# Tuning a minibinder against a Spo0E family protein

The target is an aspartyl-phosphate phosphatase Spo0E family protein from Micromonospora, possibly one domain of it.

Target sequence: MRLHARTMPVQRASNAIRAELGRLQDEYDLTDVEMLRVLIEHQQSITKYMLRAERHPDDPDRKADKK

Starting binder: MSAKEEIEKIEKAIEELFKEIEKLLEKDESLDEIYDILEKIMDYLQELLELAKSPDPSIAAAALILNQIFQKKVQEVLEKVEEKKKKKKKKNS

Computed backbone of the complex, before any changes:
């Protein structure tokens, strides 16, 4: 069976993130709902970045606008 | 207004915004209005994240689940917009 070329890099990143999330949940004594909120906050940041990238694809110096 | 009622109000507001986007996608017009509506949806998604700070776990979970559902729909709209852009560029190349 053949794996898509992007499958292994994505899976390795996912495994690394899962291990770190478990450690952080233990370190900060987060409930499952609190951990879920943290994850969804980061997911939303990515979605917002995707919207901005789609809206302004020809703005190569977007970060410099902010000072 | 209770947190549960506020979540339901936000849900209905977001649903109406997606209906408006669907109408705009059927037209072959500027994408700027769609982007403006998506920004409004992202603002409502942020309000859901604030509601997710509730000490009531059922309220927090409901806000998070709804946020997830609508984030996926935002991403689907972005895919449709990207496909429309590719069709226009394909005619020019």

All structures and binding changes here come from computer predictions, not measurements.

## The middle of the interface

The binder's Leu49 rests against target Glu41 and Gln44, and its Ala52 against target Arg37. Is there any binding penalty from L49M/A52M? Yes, a large one is predicted. The mutant has no reliable pose, so contacts cannot explain the loss, though the longer side chains may crowd this stretch of the binder's second helix. The starting design remains the incumbent, the best so far and the basis for the next mutant.

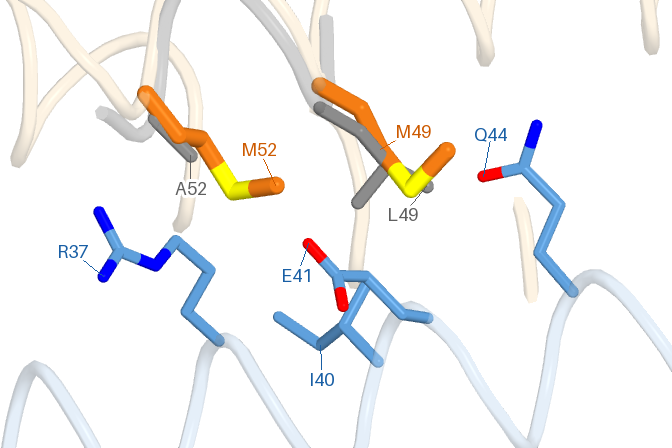
L49M/A52M near target Arg37, Glu41 and Gln44, with old side chains gray, new ones orange and target residues blue. Throughout, dashed lines are the polar contacts of just the one model drawn; the discussion ignores those that don't recur across predictions.

Binder Gln46 hydrogen-bonds to target Gln44, while Ala61, on the binder's third helix, has no steady partner. Does Q46D/A61L leave binding intact? Yes, and it improves predicted binding, making this mutant the incumbent. Asp46 keeps the hydrogen bond and adds a salt bridge to target Lys48, while Leu61 grazes target Val33 and Leu36. The charge pair is a plausible reason, but neither swap is tested alone.

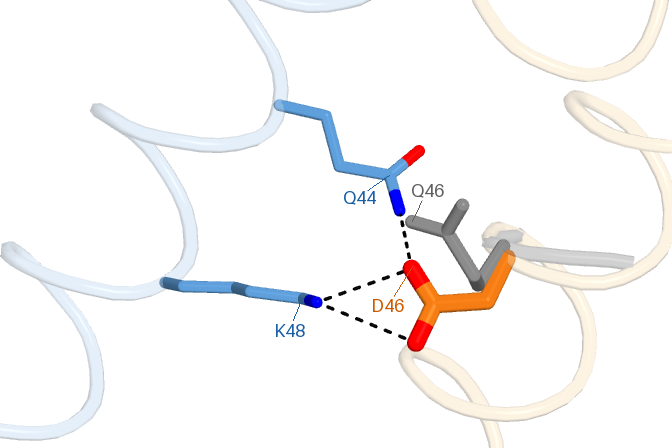
Q46D beside target Gln44 and Lys48.

## The charged end around target Glu54 and Arg55

Binder Asp32 only just reaches target Arg55, and binder Glu82 sits near another negative charge, target Glu54. Does D32E/E82R hold onto the target as well as before? Yes, and the model has it holding better, so both swaps join the incumbent. The longer Glu32 forms a salt bridge with Arg55, and Arg82 lies along Glu54 and pairs with its charge. Better reach and relieved repulsion may both contribute.

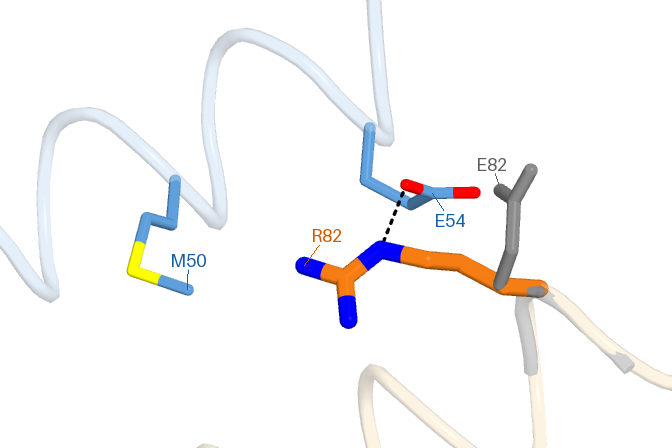
E82R with target Met50 and Glu54.

Binder Tyr35 leans on target Glu54 and Arg55 and hydrogen-bonds to the Glu54 backbone, while binder Leu49 meets target Glu41 and Gln44. Is Y35W/L49F worth synthesizing for tighter binding? No, it is predicted to bind far worse. Trp35 reaches target Leu51 but gives up the hydrogen bond, and Phe49 trades Gln44 for target Arg37. Contacts also vanish elsewhere, suggesting that the bulkier side chains disturb the fit.

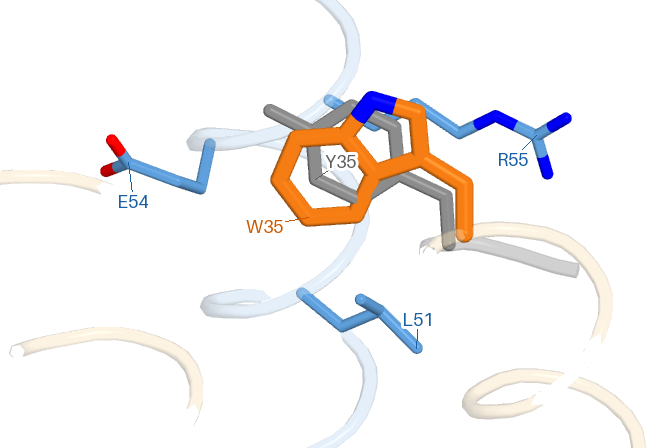
Y35W among target Leu51, Glu54 and Arg55.

## Along the target helix, from Leu36 to Arg55

Binder Glu32 pairs with target Arg55, and binder Leu64 nestles among target Leu36, Arg37 and Ile40. Does E32R/L64R carry a binding penalty? Yes, the model predicts one. Arg32 loses the salt bridge, and both Arg64 and binder Ala52 lose touch with Arg37. Each swap puts a positive charge near a target arginine, so repulsion is a likely cause.

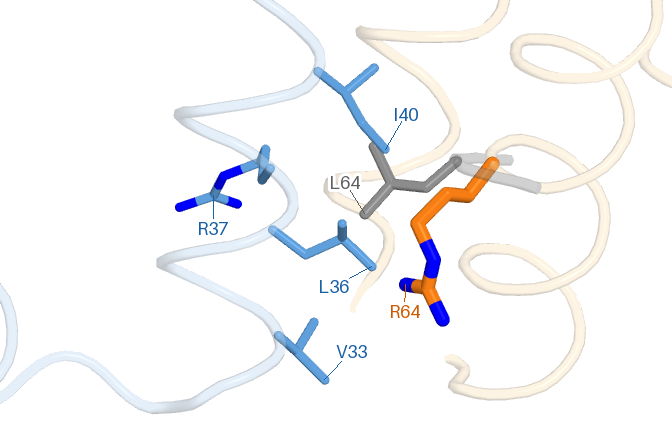
L64R amid target Val33, Leu36, Arg37 and Ile40.

Binder Asp36 forms a salt bridge with target Arg55, and binder Met42 spans target Gln44, Thr47 and Lys48. Does binding survive D36S/M42K intact? No, predicted binding is severely impaired. Ser36 finds no lasting partner, and Lys42 retains only the like-charged Lys48. The missing salt bridge and the loss of central nonpolar packing could each be costly.

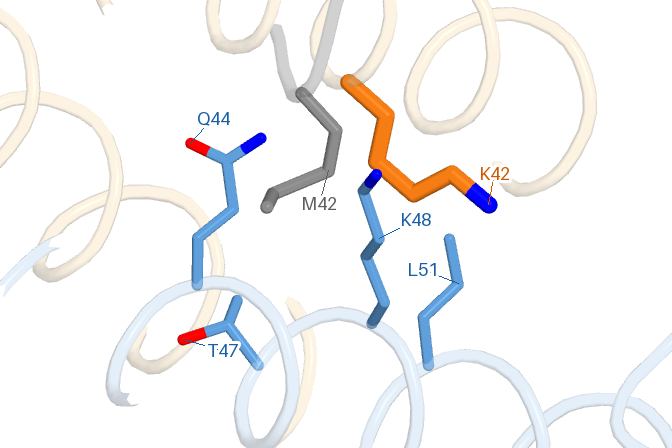
M42K facing target Gln44, Thr47, Lys48 and Leu51.

Binder Lys53 lies against target Arg37, while binder Gln71 touches target Gln43 and Gln44 and hydrogen-bonds to Thr47. Does K53E/Q71L grip as well as the incumbent? No, it is expected to hold on less well. Glu53 keeps Arg37 but comes close to the target's acidic Glu41. Leu71 keeps its neighbors, yet its side chain cannot hydrogen-bond. Either change might account for the decline.

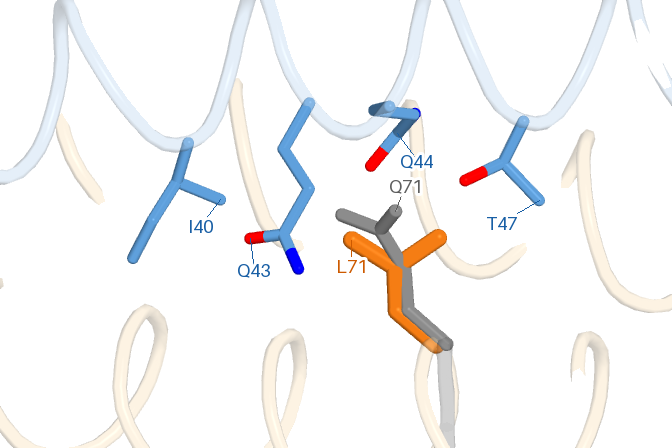
Q71L near target Gln43, Gln44 and Thr47.

Binder Tyr35 covers target Glu54 and Arg55, and binder Glu39 touches target Leu51 while pairing with Arg55. Would Y35E/E39R be worth making for a tighter complex? No, its computed binding is far weaker. Glu35 contacts Leu51 but sits near Glu54, and Arg39 faces Arg55. Like charges now meet at both positions, which probably explains much of the loss.

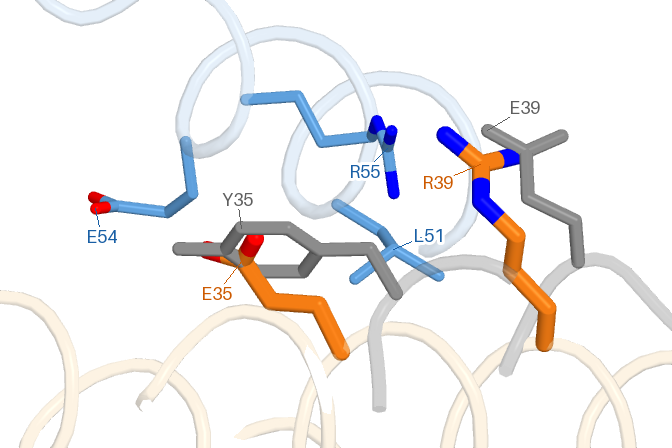
Y35E/E39R opposite target Leu51, Glu54 and Arg55.

Binder Leu64 fits against target Leu36, Arg37 and Ile40, and binder Asn67 hydrogen-bonds to target Gln44. Is there any cost to L64W/N67Q? Yes, a heavy one in predicted binding. Gln67 preserves the hydrogen bond, but Trp64 keeps only Ile40. Binder Ala52 parts from Arg37 and binder Gln68 from Ile40, as though the large ring were propping the surfaces apart.

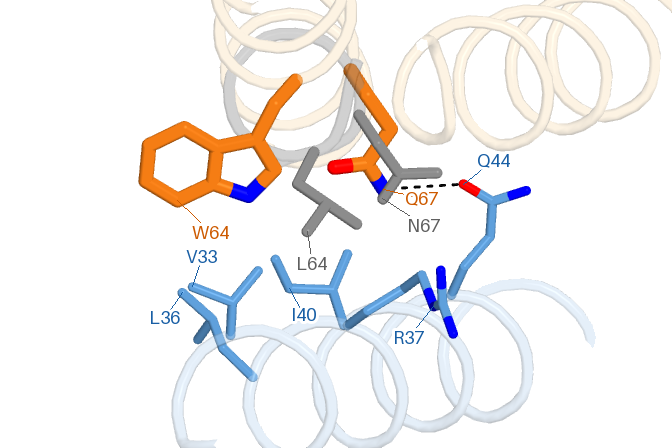
L64W/N67Q with target Leu36, Arg37, Ile40 and Gln44.

Binder Tyr35 and Asn67 hydrogen-bond to the target's Glu54 backbone and Gln44, respectively. Does Y35F/N67V leave binding intact? Yes, it is essentially untouched in the model, and the incumbent stays. Both bonds disappear, but Phe35 rests on target Leu51, Glu54 and Arg55, and Val67 meets target Ile40. Binder Gln71 also moves its hydrogen bond from target Thr47 to Gln44. The new contacts seem to offset the lost ones.

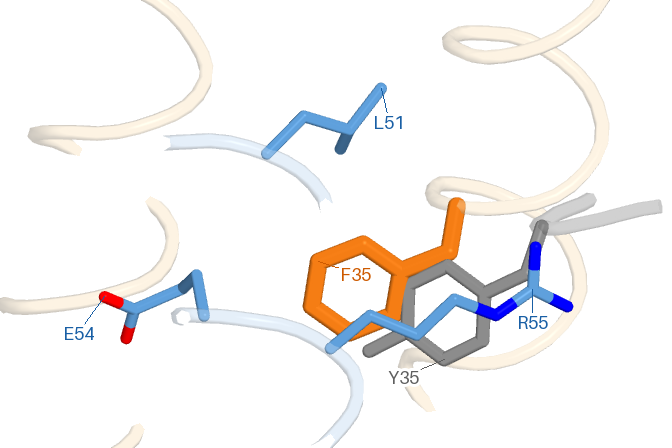
Y35F alongside target Leu51, Glu54 and Arg55.

Binder Leu64 contacts target Leu36, Arg37 and Ile40, and binder Gln71 contacts target Gln43, Gln44 and Thr47. Does L64F/Q71Y still hold on as well? No, its predicted hold is far poorer. The model cannot place this mutant with confidence, so there are no contacts to interpret. Crowding by the added rings is only a guess.

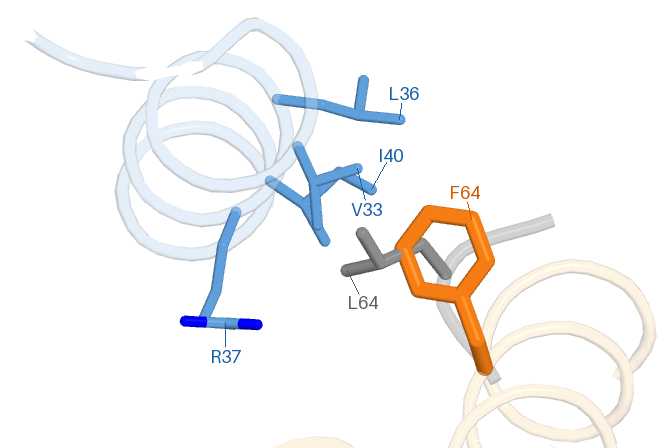
L64F near target Val33, Leu36, Arg37 and Ile40.

## The surfaces around target Gln44 and Leu51

Binder Leu45 skims target Gln44, while binder Leu49 sits against both Gln44 and target Glu41. Is L45E/L49H worth synthesizing if tighter binding is the goal? No, it is expected to bind worse. Glu45 remains marginal, His49 keeps only Glu41, and binder Met42 also loses Gln44. Replacing the leucines with polar residues may loosen the packing around that glutamine.

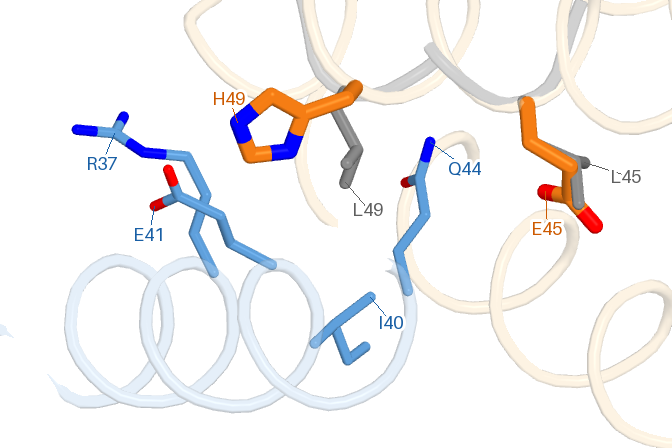
L45E/L49H beside target Arg37, Ile40, Glu41 and Gln44.

Binder Leu38 presses on target Leu51, and binder Leu45 lies at the fringe of target Gln44. Any binding penalty from L38F/L45Q? Yes, a penalty is predicted. Phe38 and Gln45 keep the same partners, so their own contacts explain little. Elsewhere, binder Tyr35 loses its bond to the target backbone and binder Leu78 leaves target Met50, hinting at a shifted fit.

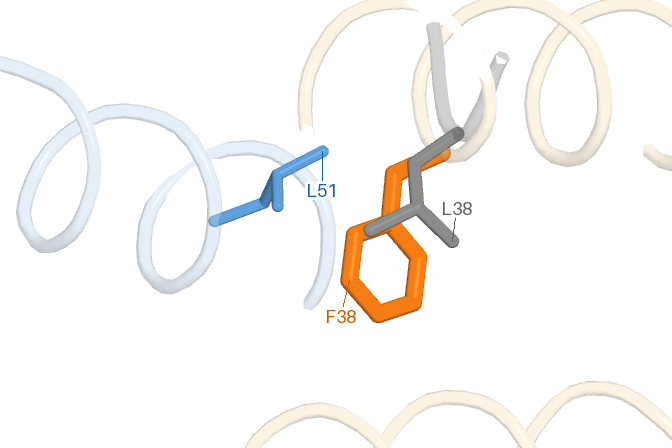
L38F next to target Leu51.

Binder Ala52 touches target Arg37, and binder Leu78 lies across target Met50, Leu51 and Glu54. Does A52E/L78N preserve binding? No, computed binding falls sharply. Glu52 meets Arg37 without forming a salt bridge. Asn78 stays against Leu51 and Glu54 and hydrogen-bonds to the Met50 backbone, but a small amide is probably a poor substitute for leucine on this greasy patch.

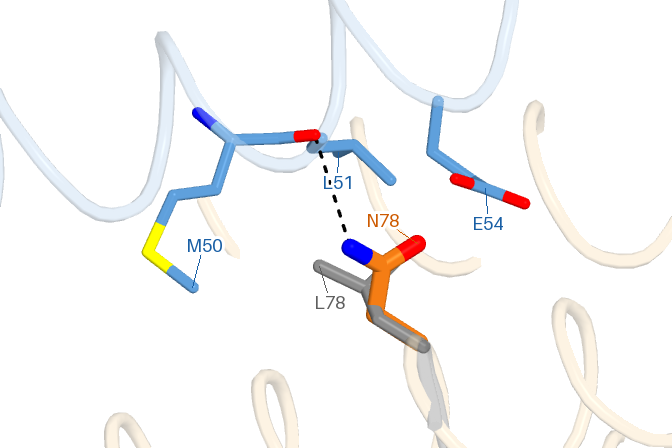
L78N with target Met50, Leu51 and Glu54.

Binder Glu32 pairs with target Arg55, and binder Met42 stretches over target Gln44, Thr47 and Lys48. Does E32W/M42D hold the target as firmly as before? No, the model has it holding much less well. Trp32 spreads across target Arg55, Asp61 and Arg62 at the expense of the salt bridge. Asp42 gains a bridge to Lys48 but, like Lys42 earlier, abandons Gln44 and Thr47. Position 42 appears to need packing more than charge.

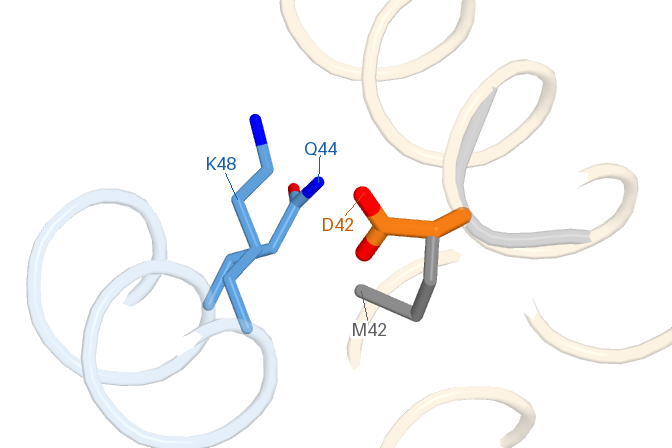
M42D near target Gln44 and Lys48, with the old binder overlaid on the new pose.

Binder Leu38 and Glu39 both touch target Leu51, and Glu39 also pairs with target Arg55. Is L38F/E39D worth making to gain affinity? Probably not, as predicted binding looks unchanged, and the incumbent stays. Asp39 keeps the salt bridge but leaves Leu51, which Phe38 still touches and binder Met42 and Val74 now reach. Phenylalanine can evidently be tolerated here, so the earlier L38F/L45Q loss may reflect Gln45 or that particular combination.

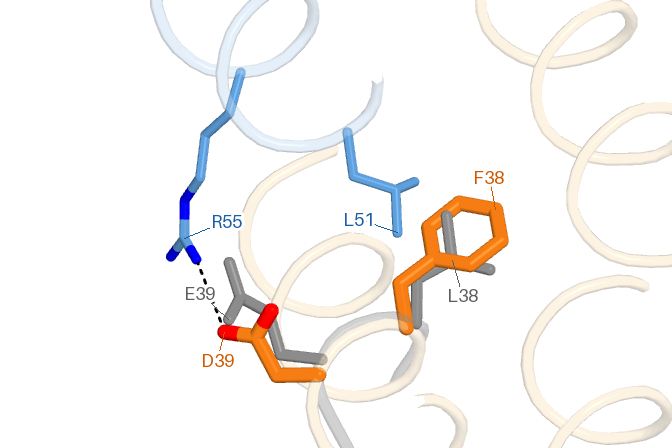
L38F/E39D facing target Leu51 and Arg55.

## The patch near target Ile40 and the interface edges

Binder Leu64 sits among target Leu36, Arg37 and Ile40, and binder Gln75 hydrogen-bonds to target Thr47. Does L64F/Q75Y bring a penalty? Yes, a steep one in modelled binding. Tyr75 bonds to target Gln43 and Thr47 and reaches Met50, but Phe64 loses Leu36, and binder Ala52, Gln68 and Val74 all shed contacts. As with Trp64, extra bulk may keep neighboring residues from settling.

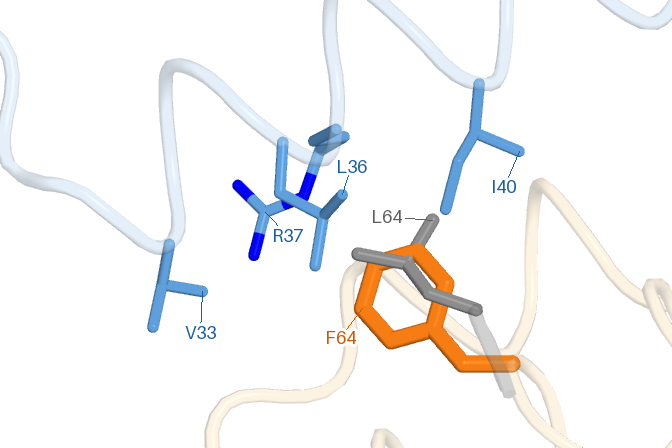
L64F among target Val33, Leu36, Arg37 and Ile40.

Binder Leu49 meets target Glu41 and Gln44, and binder Arg82 forms a salt bridge with target Glu54. Does L49Q/R82N leave binding intact? No, it is predicted to impair binding. Gln49 loses Gln44, as phenylalanine and histidine do at this position. The neutral Asn82 touches Glu54 but cannot balance its charge. Both losses plausibly matter.

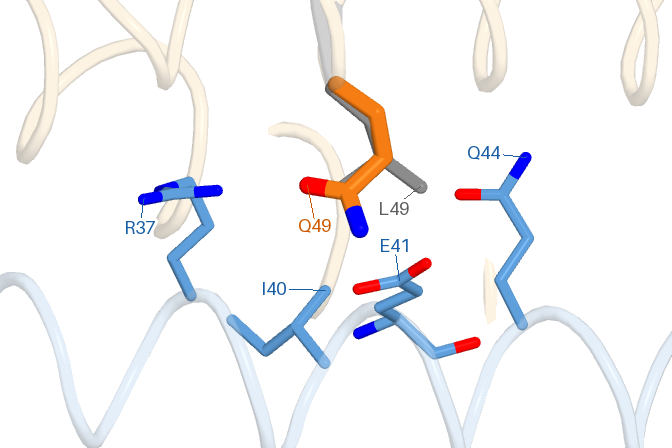
L49Q with target Arg37, Ile40, Glu41 and Gln44.

Binder Leu45 brushes target Gln44, and binder Leu61 makes only light contact with target Val33 and Leu36. Does L45M/L61I hold on as well as before? Yes, about as well in the prediction, so the incumbent is kept. Met45 settles against Gln44 and Ile61 against Val33. These peripheral sites seem to accept similar nonpolar residues without rewarding the closer contact.

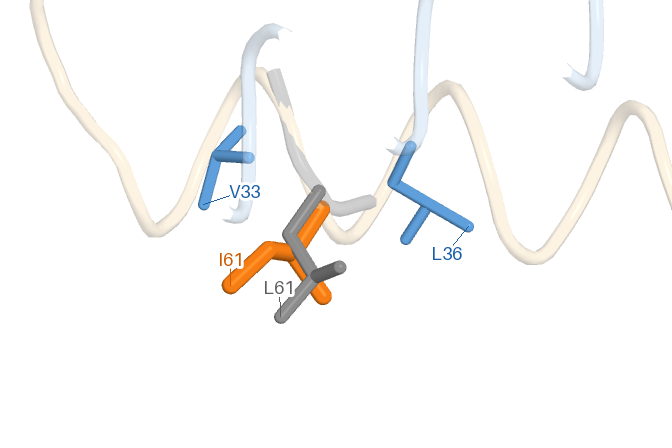
L61I beside target Val33 and Leu36.

## The whole interface

The best design overall carries D32E/Q46D/A61L/E82R. It has a confidently modelled interface and is predicted to bind far better than the starting design.

Final binder: MSAKEEIEKIEKAIEELFKEIEKLLEKDESLEEIYDILEKIMDYLDELLELAKSPDPSIALAALILNQIFQKKVQEVLEKVREKKKKKKKKNS

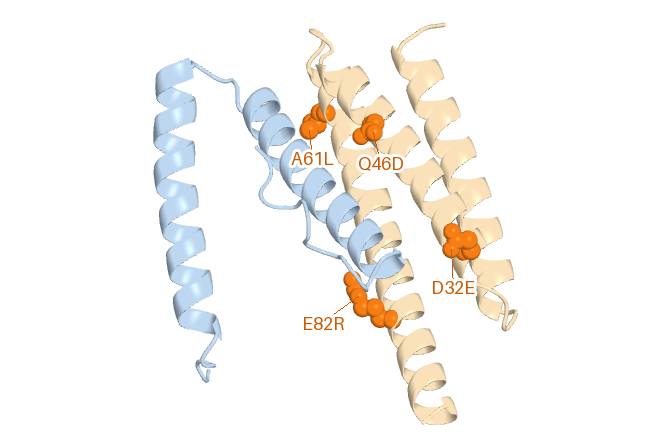
The final complex, with the target pale blue, the binder pale orange and side chains that differ from the start as orange spheres.

Because the swaps come in pairs, the preferences of single positions are inferences. The predictions most clearly favor complementary charge: acidic binder residues at 32, 36 and 39 around target Arg55, aspartate at 46 for target Lys48, and arginine at 82, alongside binder Lys85, for target Glu54.

They also favor keeping the binder's nonpolar contacts, with Met42 in the center, Leu49 against target Glu41 and Gln44, Leu64 on target Leu36, Arg37 and Ile40, and Leu78 on target Met50 and Leu51. Tyrosine or phenylalanine can serve at binder position 35, and positions 38, 45, 61 and 67 show some latitude. Binder Gln68, Gln71 and Gln75 supply hydrogen bonds to the polar strip at target Gln43 and Thr47.

The predictions disfavor like charges facing each other, larger side chains at binder position 64, replacements for Leu49, and charged or polar residues at 42, 45 or 78. In these models, a new hydrogen bond or salt bridge is most promising when the packing around it stays in place.